Amino acid swaps in an antibody Fv directed at a tetratricopeptide repeat protein

The target was the tetratricopeptide TPR_2 repeat protein of Pseudanabaena sp. ABRG5-3, possibly a single domain of it.

Target sequence: MYFYLNPQPSYALPQQSPTLISSLDAAALYARGVQKQRKGDFKGAIADYTASIRLNPKNADAYFNRGFVNRIRELGGNL

Starting Fv, with the heavy and light chains each numbered sequentially: VH: QVQLVQSGSELKKPGASVKVSCKASEYTLTEYIINWVKQAPGQGFEWMGWIFPAKDLKTYAQGFTGRFVFSLDTSVSTAYLQISSLKAEDTATYYCANMDFNLIHYWGQGTTVTVSS VL: DVVMTQTPPSLPVNPGEPASISCRSSQSLLHEHENSRVHWYLQKPGQSPQLLIYKVSNRFSGVPDRFSGSGSGTDFTLKISWVEAEDVGVYFCSQDMHYPYTFGGGTKLEIK

The predicted pose of the binder on its target:
């Protein structure tokens, strides 16, 4: 059941099934995760990718990027 | 659009060293992983590894864990590949390539290193 | 290491004819939540590689509609529905799902 309209503040309203829309949608969380990854905030990036995946479990790039960042944290420069 | 400009071709003797530079458009180097790729004459590409500027993290493919060193100077938006104790088999064109959004898609023009006695 | 086996190594074609290039991986590149990450590059004579197709079937910006990619698992194909003179060069497939990243041996496309 729907109880909320998409709140604001930033972006086009997503056209999704009857899900409850948060203040950040899956695409915005993914994009924020990418920016955190670029700056080396790996923990923040993983959190954003994980939250994005919860809202859109079909975004293959979010799964790949999360795995990539986890791998970077583990490897420390060795293969 | 990102552009990677590499240093000029080098002719070297065995045992020497070479340092190849790869200068990025100013706005992008610190946000992208830089990959290094070797292309020996008449052959395909061999991935050498990458460097992540934001954390100064490096990964080397197994065949490149010895004489090869990746480095950065973020003040001039430049990545470097240094090869020490040059051997004839190091004769190749070396490319830098950025990885943006998990995808290698912008390549430098290549730097040919020729090692001959 | 994932070996990318590319065929044919040389591909002479007449202008206007179709072309097809095969790339086979030594292990499955299927993944539960991820697309296969197989990419296609063209290295024109005297130039650095340029991206044509990413993640099997996605054309990179500015790549003509006559280029298409397909495949799954271990078998991947690049097709050119009609060859033009500007398509001459060496085509490479690649994978970036597993370290080390690996490339196919290349296919030299030539005009007959």
């Amino acid at each position: 059941m729907y109880f909320y309209l998409n709140p604001q503040p930033s972006y086009a309203l997503p056209q999704q099934s009857p899900t409850l829309i948060s203040s950040l949608d899956a695409a915005a969380l993914y994009a924020r995760g990418v920016q955190k990854q670029r700056k080396g905030d790996f923990k923040g990036a993983i959190a954003d990718y994980t939250a994005s995946i919860r809202l859109n479990p079909k975004n293959a790039d979010a799964y790949f990027n999360r795995g990539f960042v986890n791998r970077i944290r583990e490897l420390g420069g060795n293969l | 659009q990102v552009q990677l400009v590499q240093s000029g071709s080098e002719l070297k003797k065995p045992g020497a060293s070479v340092k190849v530079s790869c200068k990025a458009s100013e706005y992008t180097l610190t946000e992208y992983i830089i990959n290094w790729v070797k292309q020996a004459p008449g052959q395909g590409f061999e991935w050498m590894g990458w460097i992540f500027p934001a954390k100064d993290l490096k990964t080397y493919a197994q065949g490149f864990t010895g004489r090869f060193v990746f480095s950065l100077d973020t003040s001039v938006s430049t990545a470097y590949l240094q090869i020490s104790s040059l051997k004839a088999e190091d004769t190749a064109t070396y490319y830098c390539a950025n990885m943006d959004f998990n995808l290698i898609h912008y390549w430098g023009q290549g730097t040919t290193v020729t090692v001959s006695s | 290491d994932v070996v990318m086996t590319q065929t044919p190594p040389s591909l002479p074609v007449n202008p206007g004819e179709p072309a097809s290039i095969s790339c086979r991986s030594s292990q499955s590149l299927l993944h539960e939540h991820e697309n296969s990450r197989v990419h296609w590059y063209l290295q024109k004579p005297g130039q650095s590689p340029q991206l044509l197709i990413y993640k099997v079937s996605n054309r990179f910006s500015g790549v003509p509609d006559r280029f298409s990619g397909s495949g799954s698992g271990t078998d991947f194909t690049l097709k050119i529905s009609w060859v033009e003179a500007e398509d001459v060069g060496v085509y490479f497939c690649s994978q970036d799902m597993h370290y080390p990243y690996t490339f196919g041996g290349g296919t030299k496309l030539e005009i007959k």

All structures and outcomes described here were computed from models of the binding interface, and none was measured.

1. The heavy K55S swap left predicted affinity about the same as that of the reference, meaning the best design so far, here the starting Fv. Heavy Lys55, in CDR-H2, had rested against target Gly40 and Phe42, whereas the shorter serine reached only Phe42. Elsewhere, heavy Asn102 gained contact with target Phe68 and heavy Phe101 lost contact with target Arg38. The length and charge of lysine appeared to matter little, and the reference was retained.

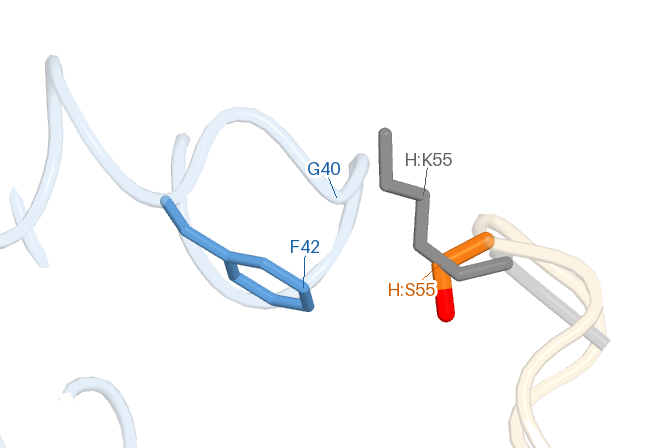
Heavy K55S beside target Gly40 and Phe42, with the old side chain in gray, the new one in orange and target residues in blue. The close-ups each come from a single predicted structure, whose polar contacts are dashed; the discussion ignores those that don't recur across predictions.

2. With heavy L57M, the modelled interaction was essentially unchanged. Leucine at this CDR-H2 position lay against target Phe42. The longer, more flexible methionine kept that contact and extended to target Ile72, Gly76 and Gly77. Touching more of the surface thus brought no evident benefit, and the swap was not carried forward.

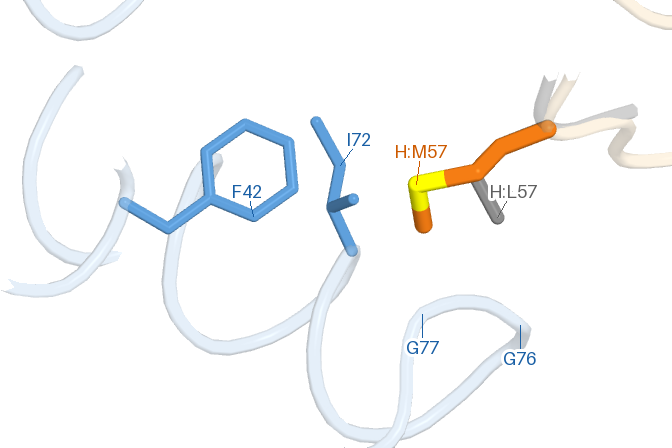
Heavy L57M with target Phe42, Ile72, Gly76 and Gly77.

3. Heavy A54T was neither favored nor disfavored by the calculation. Alanine and threonine both sat against target Lys39, while in the mutant heavy Leu57 also met target Gly76 and heavy Asn102 met target Phe68. This part of CDR-H2 seemed to have room for a branched, polar side chain but to offer it no new partner. The reference stood.

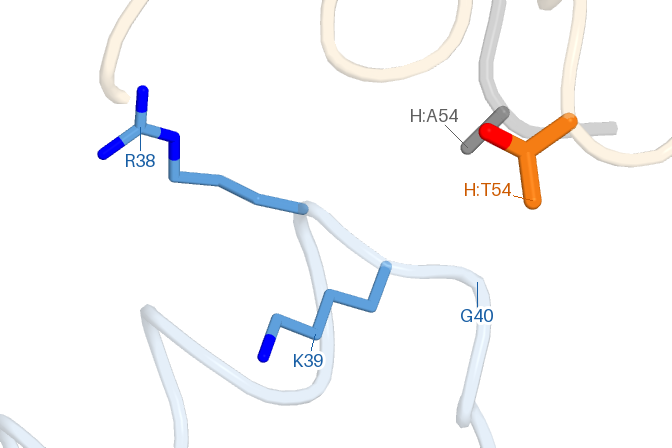
Heavy A54T near target Arg38, Lys39 and Gly40.

4. The charge reversal light E34K made little difference to predicted affinity. Light Glu34, in CDR-L1, had lain against target Phe64 and formed a hydrogen bond to its backbone. Lysine made no lasting contact with the target, although neighboring light Asn35 settled against target Ala60. The glutamate may have contributed little overall, since a charged group pays for its hydrogen bond by shedding water. The mutant was set aside.

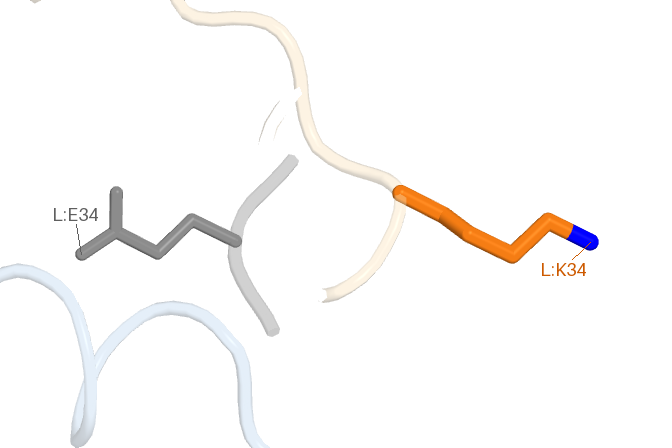
Light E34K, with the old binder superimposed on the new pose and no target residue near enough to be drawn.

5. Light N35Q was likewise neutral in the calculation. Asparagine at this CDR-L1 position only grazed target Ala60, and glutamine, one methylene longer, did the same. Added contacts of heavy Phe52 with target Gly40 and of heavy Asn102 with target Phe68 brought no net gain. The position appeared peripheral to the interface, and asparagine was kept.

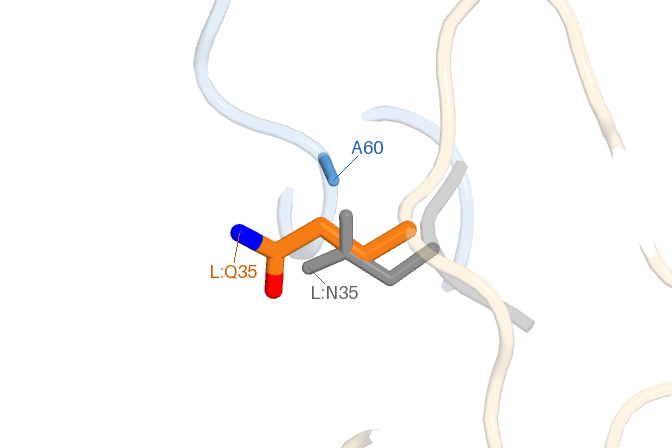
Light N35Q next to target Ala60.

6. Predicted affinity was higher with light E34I. Isoleucine gave up the glutamate's hydrogen bond to the backbone of target Phe64, but it remained against that residue and also reached target Tyr63. A branched hydrocarbon side chain can cover aromatic surfaces without the cost of burying a charge, which plausibly explains why it helped where lysine had not. This mutant became the reference.

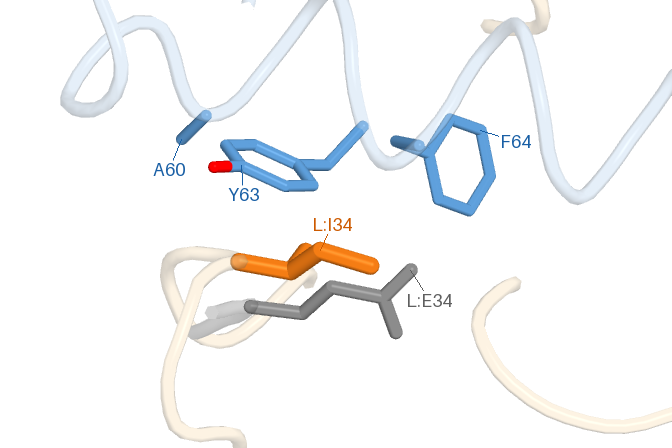
Light E34I with target Ala60, Tyr63 and Phe64.

7. The light R37Y swap was expected to reduce affinity. Light Arg37, in CDR-L1, had packed against target Phe64. Tyrosine did so too and added a hydrogen bond to target Asp61, so the contacts alone did not explain the loss. One possibility was that a positive charge suited a site bordered by an aromatic ring and an acidic residue better than a neutral phenol did. Arginine was retained.

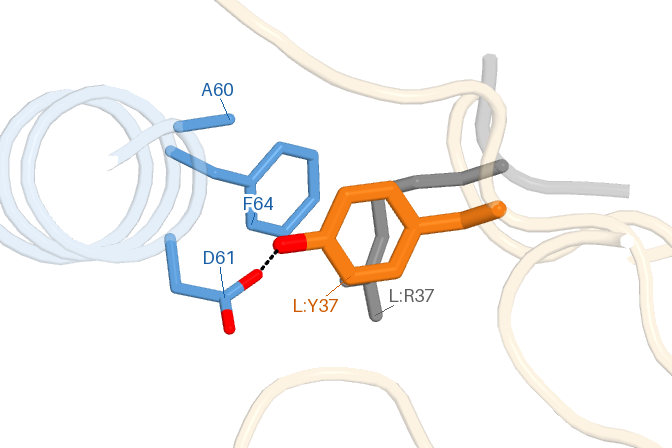
Light R37Y with target Ala60, Asp61 and Phe64.

8. In the double mutant heavy N102G/H105R, the modelled interaction grew stronger. Both positions lie in CDR-H3. Heavy Asn102 had contacted target Phe64 and Phe68, whereas glycine merely brushed Phe68, and neither histidine nor arginine at position 105 engaged the target consistently. Heavy Phe101 left target Arg38 and met target Gln37 and Asn65, while heavy Trp50 and Thr59 lost their respective contacts with target Phe68 and Leu79. Glycine may have given the loop freedom to reseat Phe101, but neither swap was tested alone and neither could be credited individually. Both entered the reference.

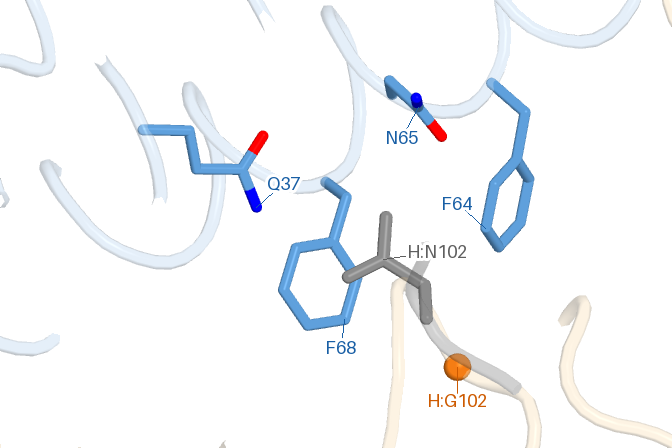
Heavy N102G with target Gln37, Phe64, Asn65 and Phe68.

9. Light H31K had no appreciable effect on predicted affinity. Neither histidine nor lysine at this CDR-L1 position held a stable contact with the target, so the added positive charge presumably had no close partner there. The reference did not change.

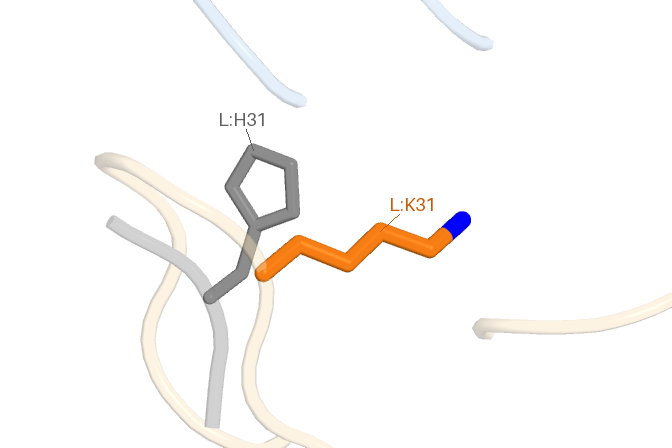
Light H31K, with no target residue close enough to be shown.

10. The calculation disfavored light I34G. Removing the side chain abolished the packing against target Tyr63 and Phe64, leaving only a marginal approach to target Ala60. The Fv also shifted on the target, bringing light His33 against Ala60, and both heavy Thr59 and light Tyr99 against target Leu79. These contacts evidently did not compensate. Together with the glutamate and lysine variants, the result suggested that nonpolar bulk was what gave isoleucine its advantage, and isoleucine stayed.

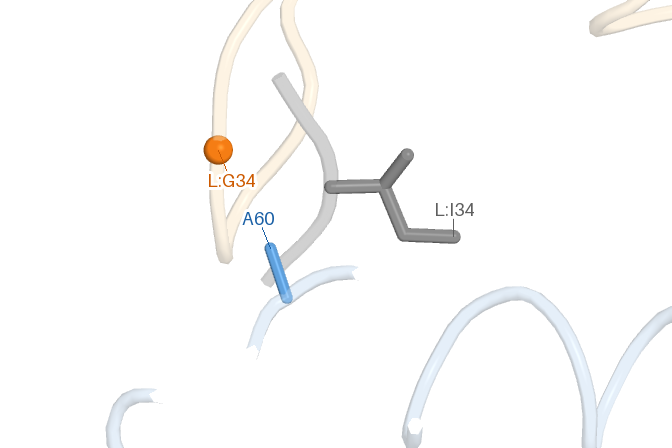
Light I34G near target Ala60, with the old binder superimposed on the new pose.

11. Heavy I33F was expected to enhance affinity. Isoleucine at this CDR-H1 position had touched only target Phe68, whereas phenylalanine spanned Phe68 and Ile72. Heavy Phe101 also came into contact with target Phe68. The broad ring probably covered this hydrophobic stretch of helix more completely, forming a small aromatic cluster across the interface. The mutant was adopted as the reference.

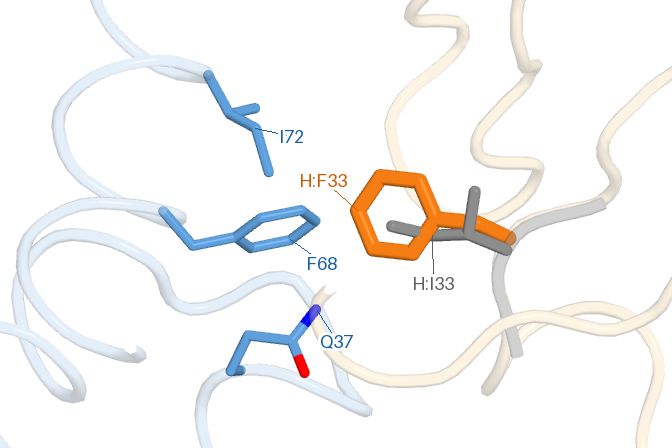
Heavy I33F with target Gln37, Phe68 and Ile72.

12. Predicted affinity was lower with heavy D100S. Heavy Asp100, in CDR-H3, had formed a salt bridge with target Arg38, and the short, uncharged serine found no steady partner in its place. The pose shifted, and adjacent heavy Phe101 came away from target Phe68. The ion pair therefore seemed both to attract the target and to hold the loop in register for hydrophobic packing. Aspartate was kept.

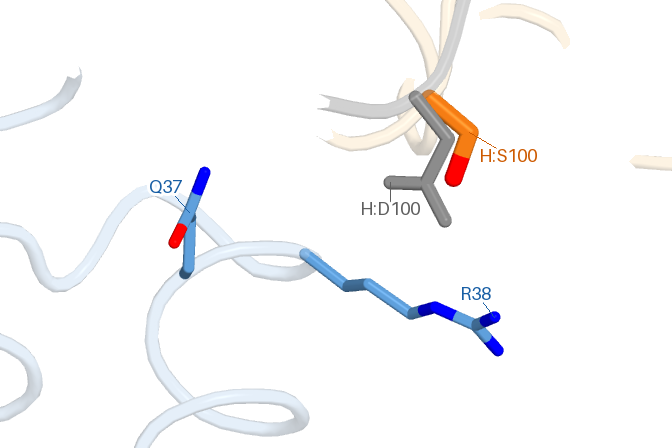
Heavy D100S near target Gln37 and Arg38.

13. The modelled interaction weakened with heavy F33L. Leucine preserved the contact with target Phe68 but fell short of Ile72, as the original isoleucine had. Since both aliphatic residues fared worse than phenylalanine, hydrophobicity alone appeared insufficient, and the reach or flat shape of the ring was the likely advantage. The reference kept its phenylalanine.

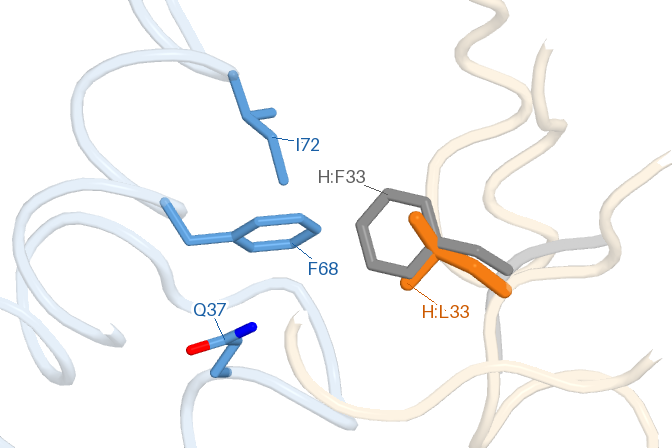
Heavy F33L with target Gln37, Phe68 and Ile72.

14. Heavy L29F was favored by the calculation. Neither leucine nor phenylalanine at this CDR-H1 position made a persistent contact with the target, so direct contacts did not account for the gain. The side chain here commonly points into the antibody domain, and a larger one may have steadied the loop that presents heavy Glu31, Tyr32 and Phe33. This mutant became the reference.

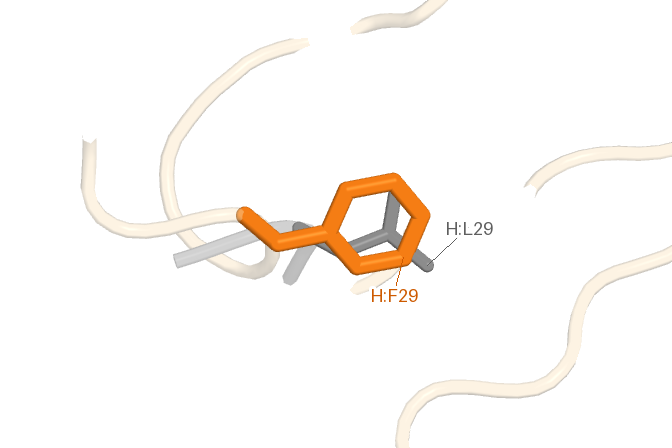
Heavy L29F, with no target residue within drawing distance.

15. For heavy Y32A/F52R, predicted affinity was lower. Heavy Tyr32, in CDR-H1, had both packed against and hydrogen-bonded to target Arg38, and alanine did neither. Heavy Phe52, in CDR-H2, had lain against target Arg38 and Phe42. Arginine kept the Phe42 contact but exchanged the packing on Arg38 for a hydrogen bond to its backbone. Heavy Phe101 moved onto target Arg38 and away from target Tyr49 and Asn65, and heavy Lys55 lost target Phe42. Removing the aromatic rings around Arg38 while placing a like charge nearby was a plausible cause, although the effects of the two swaps could not be separated. Neither was carried forward.

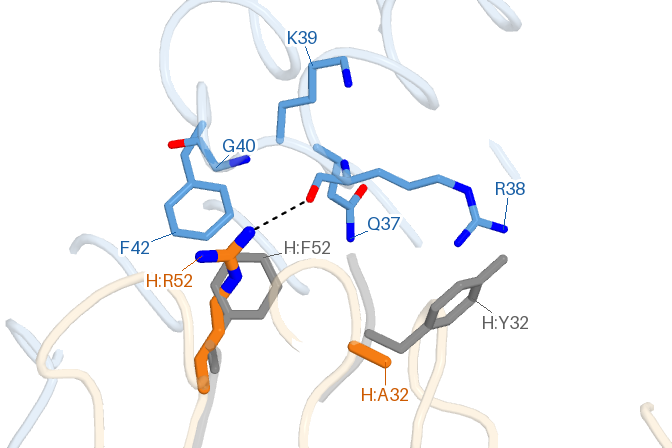
Heavy Y32A/F52R with target Gln37, Arg38, Lys39, Gly40 and Phe42.

The best design overall was the reference established with mutant 14, which combined heavy L29F/I33F/N102G/H105R with light E34I. Its predicted affinity was far higher than that of the starting Fv, and its interface was modelled with confidence.

Final Fv: VH: QVQLVQSGSELKKPGASVKVSCKASEYTFTEYFINWVKQAPGQGFEWMGWIFPAKDLKTYAQGFTGRFVFSLDTSVSTAYLQISSLKAEDTATYYCANMDFGLIRYWGQGTTVTVSS VL: DVVMTQTPPSLPVNPGEPASISCRSSQSLLHEHINSRVHWYLQKPGQSPQLLIYKVSNRFSGVPDRFSGSGSGTDFTLKISWVEAEDVGVYFCSQDMHYPYTFGGGTKLEIK

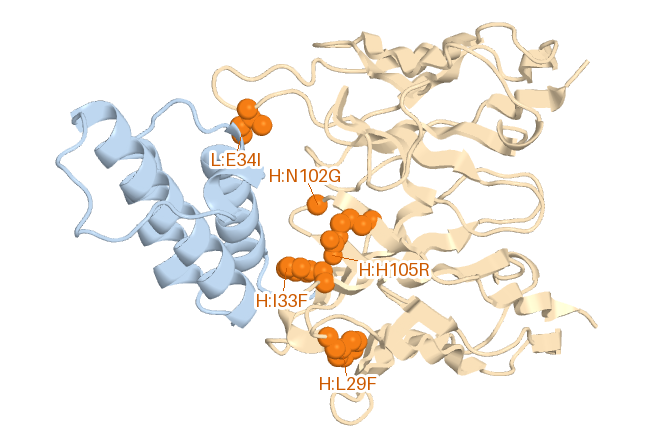
The final complex, with the target in pale blue, the binder in pale orange and side chains that differ from the start as orange spheres.

Taken together, the predictions favored a binder that covered the target's exposed hydrophobic helix surface while pairing with the charges around it. Target Phe68 and Ile72 were best served by an aromatic ring at heavy 33, accompanied by heavy Met99 and Trp50. Heavy Phe101 lay between target Val34, Gln37, Tyr49, Asn65 and Phe68, in a loop that was favored with Gly102 and Arg105 together. Target Tyr63 and Phe64 suited a branched nonpolar residue at light 34, with arginine preferred to tyrosine at light 37. Target Arg38 called for an acidic partner at heavy 100 and was flanked by the rings of heavy Tyr32 and Phe52. Away from the contact surface, phenylalanine was preferred to leucine at heavy 29. The final model also paired heavy Glu31 with target Lys39 and light Lys55 with target Asp61, and set light Met97 and Tyr99 against target Arg71, although these binder positions were never varied.

The calculation argued against stripping the side chain from light 34, using leucine or isoleucine at heavy 33, neutralizing heavy Asp100, or replacing both rings beside target Arg38 at once. The swaps tried at heavy 54, 55 and 57 and at light 31 and 35 were tolerated without benefit. An extra contact or hydrogen bond did not by itself raise predicted affinity, and the most readily explained gains came from nonpolar side chains that bridged neighboring hydrophobic residues of the target.